# Substitutions in a minibinder against 6-carboxy-5,6,7,8-tetrahydropterin synthase

Target, the synthase from Alphaproteobacteria: MSNLRLEISKDFAFDAAHYFEHKEKDHPFSRLHGHSFQGTVTLSGSPAEDSGMVKDFWEIDSEIKALRDRLDHRLLNEVEGLEHPSLEAVALWVFERLDAVLPGLVSVEIRRPSCGEKAVIRRG

Starting binder, 87 residues: GREERFEKRKEIVKKYLEEYGLNLILDEYIEGFREFLFTDPKRAILLLIIGLVILKNKYEGEDIEISEEESEEIADEIIKEIEKEEQ

Backbone model:
Amino acid sequence: MSNLRLEISKDFAFDAAHYFEHKEKDHPFSRLHGHSFQGTVTLSGSPAEDSGMVKDFWEIDSEIKALRDRLDHRLLNEVEGLEHPSLEAVALWVFERLDAVLPGLVSVEIRRPSCGEKAVIRRG
Amino acid sequence: GREERFEKRKEIVKKYLEEYGLNLILDEYIEGFREFLFTDPKRAILLLIIGLVILKNKYEGEDIEISEEESEEIADEIIKEIEKEEQ
């Protein structure tokens, strides 16, 4: 069957704080929040004949860990490229950086389970 | 109830953080961690310290530095007091 599509996924998690500036000029921000975040990275591809794997999960995990360590225990607003850390911005930030190092990347999902919220960035 | 427990946790957190000059609008900042303070209080306190240090330095022009080791010690002391008060 020529139309089957194989995906593999790896979950990760981090805890971070963020704030959004109050809209009034010169007003001190008042919305510092802390959340636990969960993420899922999904790749697509064909299993290699010698291993049966699309990609070794250890390799995927290694790349995720490098990015996770830049987000975990951080104020996201201070992470370069996340000055306005909406859930969408975090998802995009992760996708762009993993896309550079994980061939076959098709989606990144970032979730805030306590709020019941998620953002998914997906290759078109 | 839960509201009384949160108010007690907030007072304990404020007490310890004020000793480090982290007293900028603490009630509002701690409120943003209400849920997290119940589910994983140590991680919540650590993130709160990180956020407050950065914001106080950025917006008040201070140069507060609290090491990871110091932050762990502060969080552990806060947790010990919370646990004692709630037993």
């Amino acid at each position: 069957m020529s139309n089957l599509r194989l995906e593999i996924s790896k979950d990760f998690a981090f805890d971070a704080a963020h704030y959004f500036e109050h809209k009034e000029k010169d007003h001190p921000f008042s919305r510092l929040h802390g959340h636990s975040f969960q993420g899922t990275v999904t790749l697509s591809g064909s299993p290699a004949e010698d291993s049966g794997m699309v990609k070794d999960f250890w390799e995927i995990d290694s790349e995720i860990k490098a990015l996770r360590d830049r987000l975990d225990h951080r104020l996201l607003n201070e992470v370069e490229g996340l000055e306005h850390p909406s859930l969408e911005a975090v998802a995009l930030w992760v996708f762009e950086r993993l896309d550079a190092v994980l061939p076959g990347l098709v989606s990144v999902e970032i979730r805030r389970p306590s709020c019941g919220e998620k953002a998914v960035i997906r290759r078109g | 109830g839960r509201e009384e427990r949160f108010e007690k946790r907030k007072e304990i957190v404020k007490k310890y953080l004020e000793e480090y000059g982290l007293n900028l609008i603490l009630d509002e900042y701690i409120e943003g961690f209400r849920e997290f303070l119940f589910t994983d209080p140590k991680r919540a306190i650590l993130l709160l310290i990180i956020g407050l240090v950065i914001l106080k330095n950025k917006y008040e022009g201070e140069d507060i530095e609290i090491s990871e080791e110091e932050s762990e010690e502060i969080a552990d002391e806060i947790i010990k007091e919370i646990e004692k008060e709630e037993q």

The site spanned two target strand segments, Asp15 to Ala17 and His33 to Ser36, along with loops carrying Tyr19, Phe29, Leu32 and His73, and a helix carrying Glu78. The binder faced it with its second and third helices.

None of these binders was made or assayed; both the structures and the binding effects were computed. Each mutant was built on, and compared with, the best design so far, called the template. All substitutions were in the binder.

## Arginine in place of Tyr29, phenylalanine of Leu47, methionine of Leu55 and tryptophan of Tyr59

Of the template and this mutant, the better predicted binder was the template. Binder Leu47 had rested against target Asp15, Ala16, Ala17 and His73, while the other replaced residues had all touched target Phe29. The mutant could not be placed reliably, so no single substitution could be blamed.

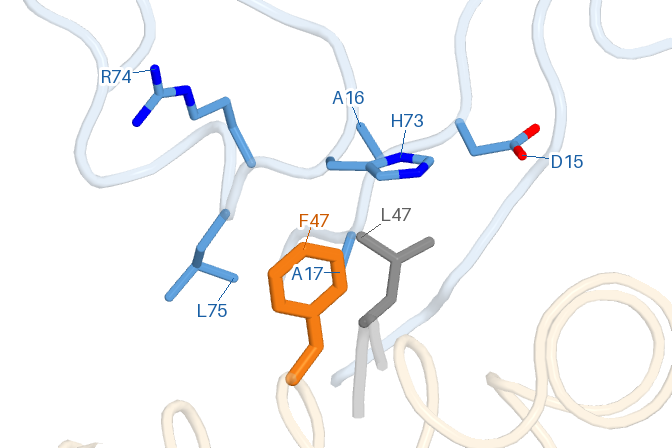
Phenylalanine (new side chain, orange) in place of Leu47 (old, gray), with target residues (blue) including Ala16, Ala17 and His73. In every panel, a dashed line is a polar contact in that particular model; a bond that most other predictions lack is treated as absent in the text.

## Asparagine in place of Gly32, aspartate of Glu35, phenylalanine of Arg43 and tyrosine of Ile66

This combination was likely a setback. Binder Arg43 had formed salt bridges with target Asp15 and Asp72, whereas binder Gly32 and Glu35 had only grazed the surface and Ile66 had made no lasting contact. Without a dependable model of the mutant complex, the cause remained open.

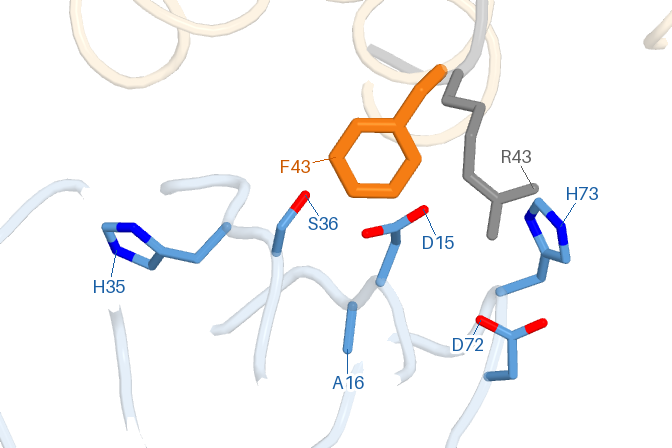
Phenylalanine in place of Arg43, overlaid on the template's pose, with target Asp15, Asp72 and His73.

## Leucine in place of Ile25 and tyrosine in place of Gly51

The pair made predicted binding weaker. Binder Ile25 lay in a loop without sustained contact, and Gly51, in the third helix, just reached target Leu32. A tyrosine ring may not have fitted there, although the mutant's placement was too uncertain to tell.

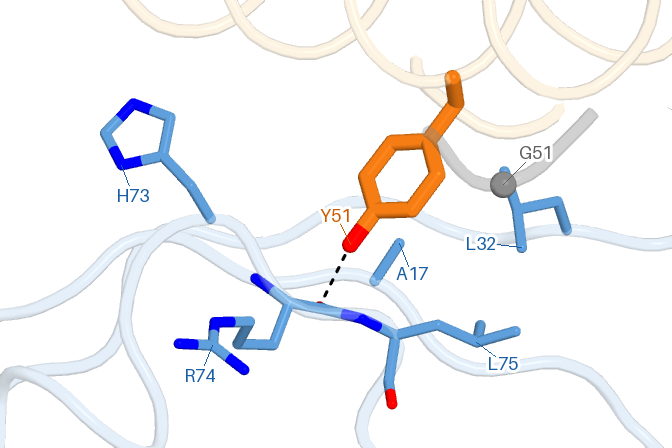
Tyrosine in place of Gly51, with target Ala17, Leu32 and Leu75.

## Tyrosine in place of Phe36 and glutamate in place of Leu52

This mutant was predicted to underperform the template. Binder Phe36 had lain against target Asp15, Gly34 and His35, and binder Leu52 had brushed target Leu32. No clear binding arrangement emerged, but burying either new polar group could have been costly.

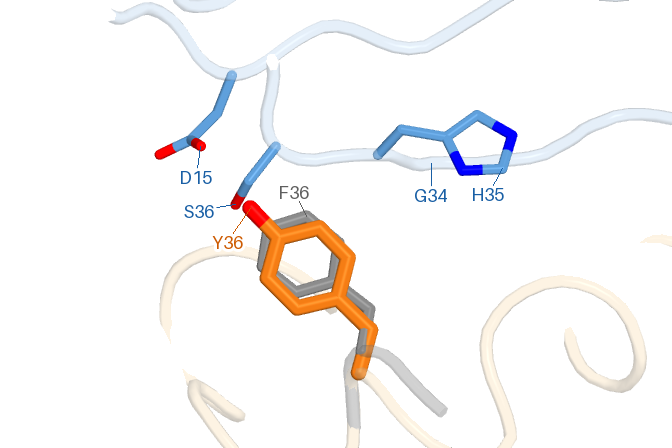
Tyrosine in place of Phe36, overlaid on the template's pose, with target Asp15, Gly34 and His35.

## Valine in place of Arg43

Between mutant and template, the better predicted binder was the mutant, which became the new template. Valine, in the third helix, kept the packing against target Asp15 and His73 but gave up arginine's salt bridges and hydrogen bond. It also removed a positive charge near target Arg68, and that relief may have outweighed the losses. Elsewhere, binder Glu28 and Tyr29 gained contact with target Arg31, while binder Lys58 lost its hydrogen bond to target Tyr19.

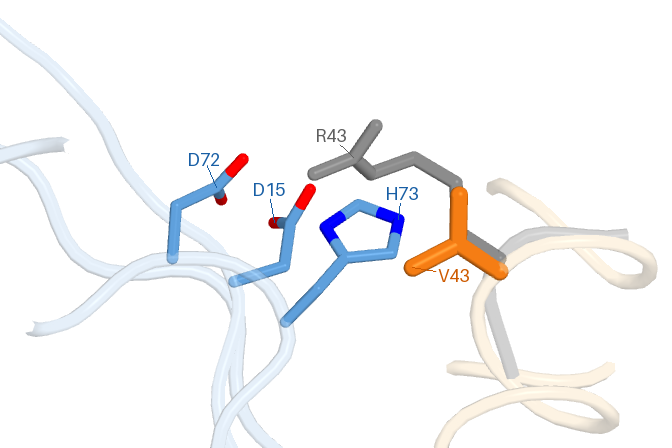
Valine in place of Arg43, with target Asp15, Asp72 and His73.

## Aspartate in place of Ile54 and glutamate in place of Leu55

These substitutions were likely a severe setback. Binder Ile54 had leaned on target Leu75 and Glu78, and binder Leu55 on target Tyr19 and Leu32. The new contacts could not be established, but carboxylates plausibly suited neither the hydrophobic surface nor its acidic neighbor.

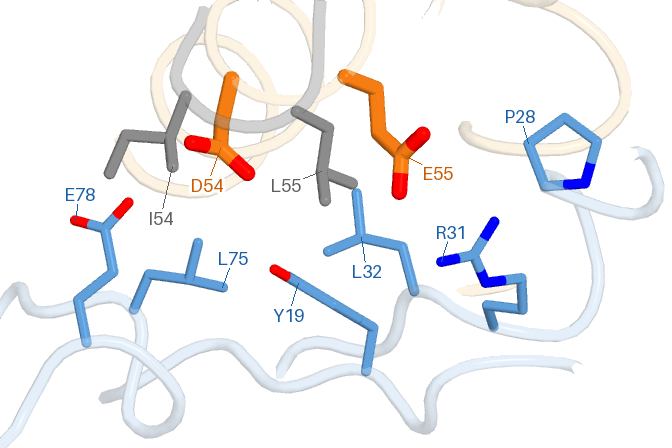
Aspartate in place of Ile54 and glutamate in place of Leu55, with target Tyr19, Leu32, Leu75 and Glu78.

## Lysine in place of Glu19, arginine of Val43, asparagine of Tyr59 and leucine of Ser71

Together these weakened predicted binding. They left the binder's position unresolved, but restoring Arg43 undid the earlier favorable change, and binder Tyr59 had been packed against and hydrogen-bonded to target Tyr19. Binder Glu19 and Ser71 had lacked stable target contacts.

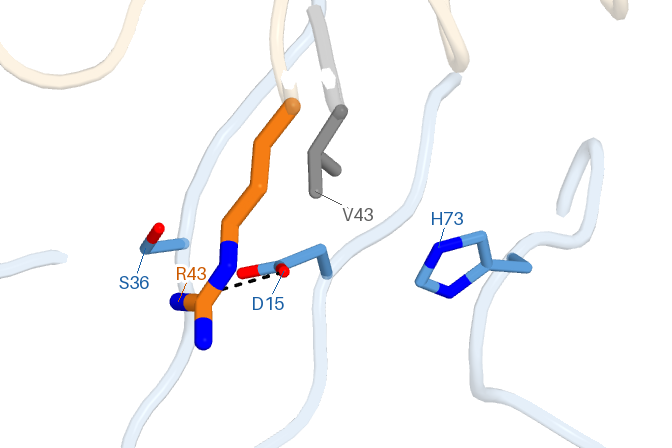
Arginine in place of Val43, with target Asp15, Ser36 and His73.

## Glutamate in place of Gly32 and asparagine in place of Lys58

The binder bearing this pair fell far below the template in the predictions. Binder Gly32 had shared a backbone hydrogen bond with target Gly34, and binder Lys58 a salt bridge with target Glu78. Crowding the former or losing the latter could have mattered; no trustworthy structure distinguished them.

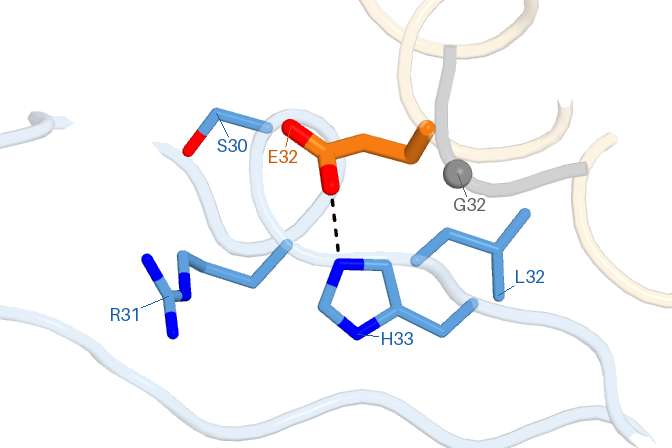
Glutamate in place of Gly32, with target Arg31, Leu32 and His33.

## Lysine in place of Gly32 and phenylalanine in place of Leu48

Of the two designs, the template was by far the better predicted binder. Binder Leu48 had only skimmed target Leu32, and the mutant found no convincing fit. Mutants with either charge at binder position 32 had now fared poorly, hinting at limited room beside the target strand, though neither isolated that position.

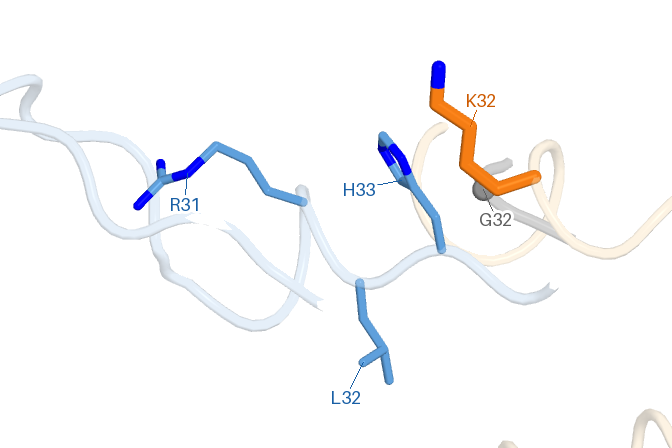
Lysine in place of Gly32, with target Arg31, Leu32 and His33.

## Phenylalanine in place of Tyr29 and methionine in place of Leu47

This pair was likely a step backward. The binder's ring at position 29 moved from target Arg31 and Leu32 to target Phe29 and Ser30. Methionine retained leucine's contacts with target Asp15, Ala16 and His73, but binder Val43 lost touch with that histidine. These shifts did not clearly explain the result.

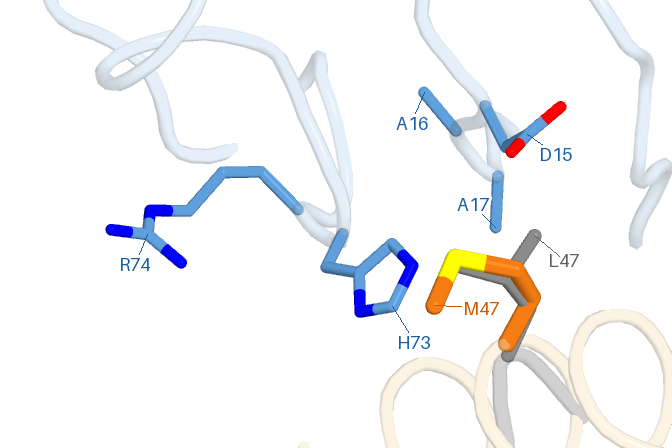
Methionine in place of Leu47, with target Asp15, Ala16 and His73.

## Arginine in place of Glu35 and tyrosine in place of Leu55

These made predicted binding much weaker. Binder Glu35 had scarcely reached target Ser114, whereas binder Leu55 had nestled against target Tyr19 and Leu32. Tyrosine may have been too bulky there, but there was no reliable model to confirm it.

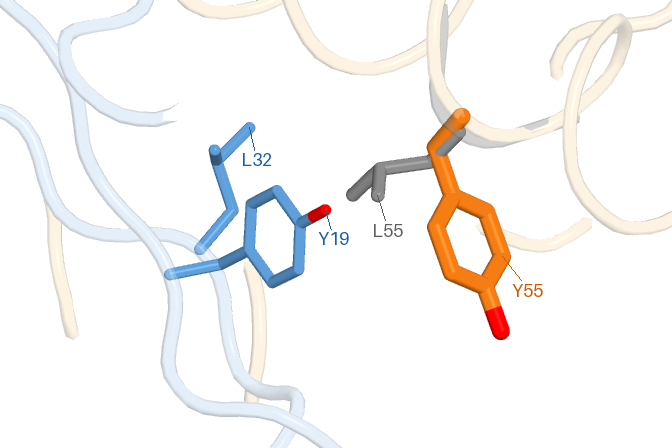
Tyrosine in place of Leu55, overlaid on the template's pose, with target Tyr19 and Leu32.

## Phenylalanine in place of Val43 and methionine in place of Leu47

This mutant was predicted to outperform the template greatly, and it was carried forward. Phenylalanine added target Ala16 to valine's contacts, while methionine left leucine's patch for target Ala17, Arg74 and Leu75. Among other rearrangements, binder Phe33 reached target Ala17, and binder Asp40 gained a hydrogen bond to target His73.

Each substitution had appeared in a losing mutant with other partners. One helical turn apart, they may have cooperated, the ring filling space over the strand while flexible methionine reached the adjoining loop.

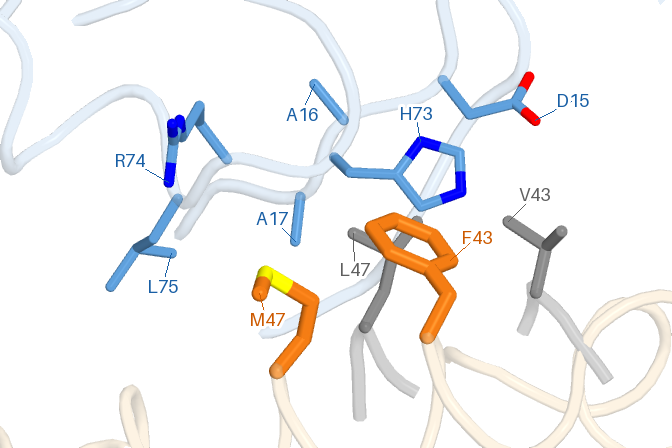
Phenylalanine in place of Val43 and methionine in place of Leu47, with target Asp15 to Ala17 and His73 to Leu75.

## Serine in place of Phe36

Between this mutant and the template, the predictions strongly preferred the template. The binder's ring had covered target Asp15, Gly34 and His35, spanning both strands. Although the mutant's orientation was uncertain, this lone substitution suggested that a small polar side chain could not replace that broad packing surface.

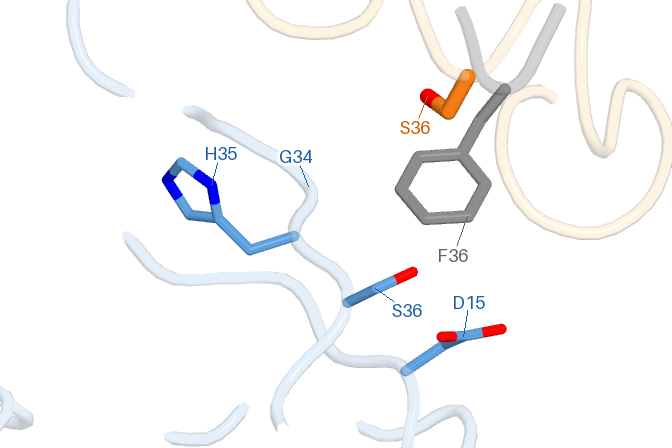
Serine in place of Phe36, with target Asp15, Gly34 and His35.

## Asparagine in place of Ile25, phenylalanine of Tyr29, arginine of Ile50 and glutamate of Lys80

This set was likely an improvement, and the mutant became the template. Binder Ile50 had hardly met the target, but the longer, positive arginine formed a salt bridge with target Glu78. The binder's new Phe29 kept contact with target Leu32 and added target Phe29, which binder Leu55 and Tyr59 now also touched. Binder Asn25 largely relinquished that target ring, and binder position 80 still had no consistent contact. The salt bridge and the aromatic packing were both plausible contributors, but neither was isolated.

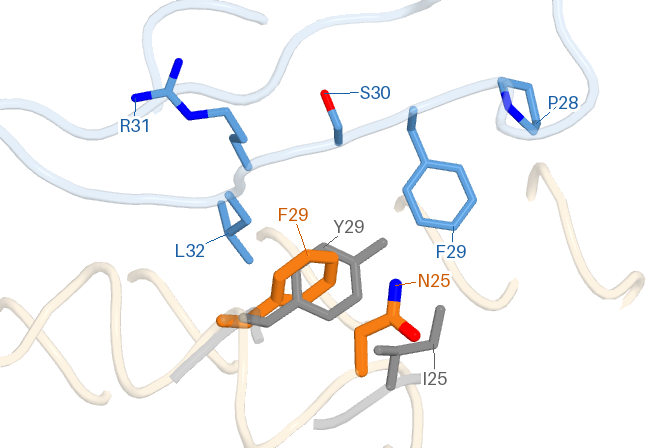
Phenylalanine in place of Tyr29 and asparagine in place of Ile25, with target Pro28, Phe29 and Leu32.

## Tyrosine in place of Phe29 and arginine in place of Gly32

The pair weakened computed binding. Binder Tyr29 stayed on target Leu32, but it and binder Leu55 no longer touched target Phe29. Arginine packed against target His33, with a backbone hydrogen bond there instead of glycine's bond to target Gly34. The new contacts apparently did not repay the losses.

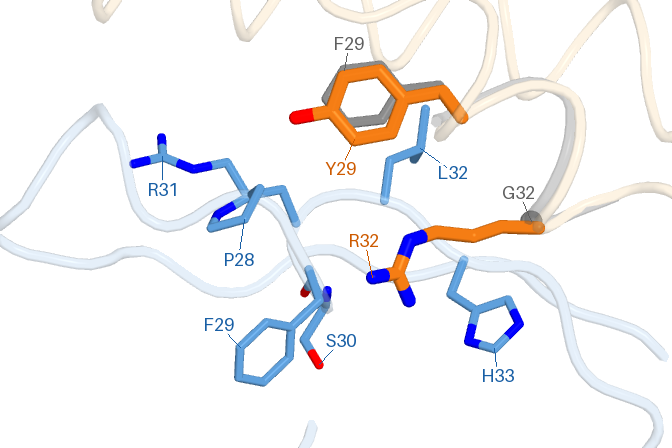
Tyrosine in place of Phe29 and arginine in place of Gly32, with target Phe29, Leu32 and His33.

## Isoleucine in place of Phe33

The binder bearing isoleucine was expected to underperform the template. Phenylalanine, in the second helix, had touched target Ala17, Leu32, His33 and Gly34; isoleucine retained only Leu32. New contacts elsewhere, including binder Leu48 against target Leu32, did not compensate. The ring's reach, beyond mere hydrophobicity, seemed to matter.

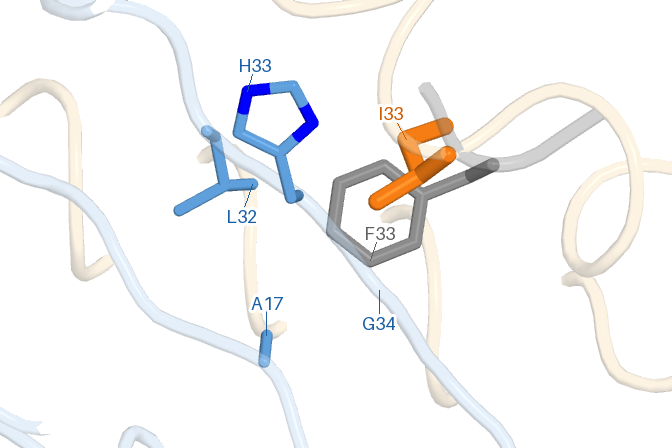
Isoleucine in place of Phe33, with target Ala17, Leu32, His33 and Gly34.

## Phenylalanine in place of Lys8, tyrosine of Phe29, isoleucine of Phe43 and asparagine of Tyr59

Of the two, the template was much the better modelled binder. Binder Ile43 kept target His73 but lost Asp15 and Ala16, and binder Met47 slipped from target Arg74 and Leu75 toward Ala16. Binder positions 29 and 59 both lost target Phe29, and the latter also lost its hydrogen bond to target Glu21. Binder position 8 stayed outside the interface. The penalty probably reflected several losses together.

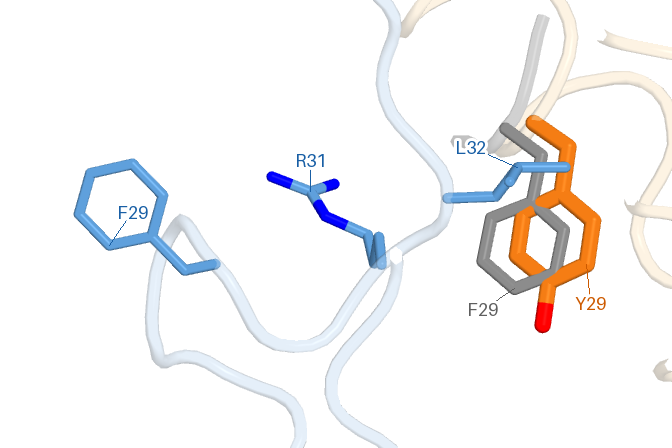
Tyrosine in place of binder Phe29, with target Phe29, Arg31 and Leu32.

## What this target wanted from a binder

The best design carried Asn25, Phe29, Phe43, Met47, Arg50 and Glu80. It was predicted to bind far better than the start, with a confidently modelled interface.

Final sequence: GREERFEKRKEIVKKYLEEYGLNLNLDEFIEGFREFLFTDPKFAILMLIRGLVILKNKYEGEDIEISEEESEEIADEIIEEIEKEEQ

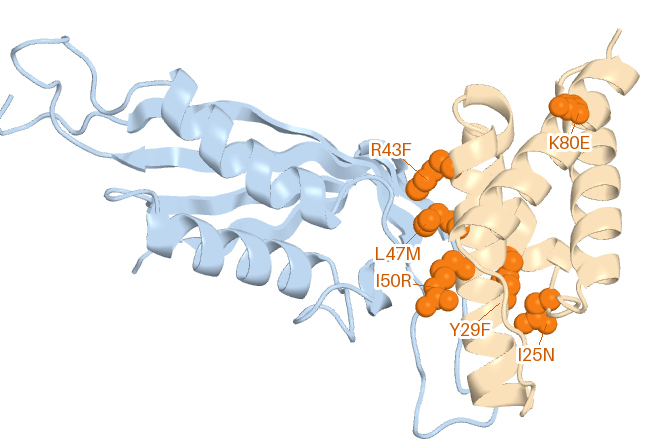
The final complex, with the target pale blue, the binder pale orange and side chains differing from the start as orange spheres.

On the binder's second helix, the predictions favored phenylalanines at 33 and 36 against the target strands, each supported by a single substitution. Combined substitutions also pointed to glycine at binder position 32, for a close backbone approach, and phenylalanine at 29, against target Phe29 and Leu32.

On the binder's third helix, they favored Phe43 paired with Met47 around target His73. More tentatively, they favored binder Arg50 opposite target Glu78, aliphatic side chains at binder positions 54 and 55 against target Tyr19, and binder Lys58 and Tyr59 near target Glu21.

The predictions disfavored arginine at binder position 43, despite its salt bridges, and smaller replacements for the rings at 33 and 36. Side chains at 32, acids at 54 and 55, and tyrosine at 51 or 55 also looked best avoided, although each was tried only alongside other substitutions.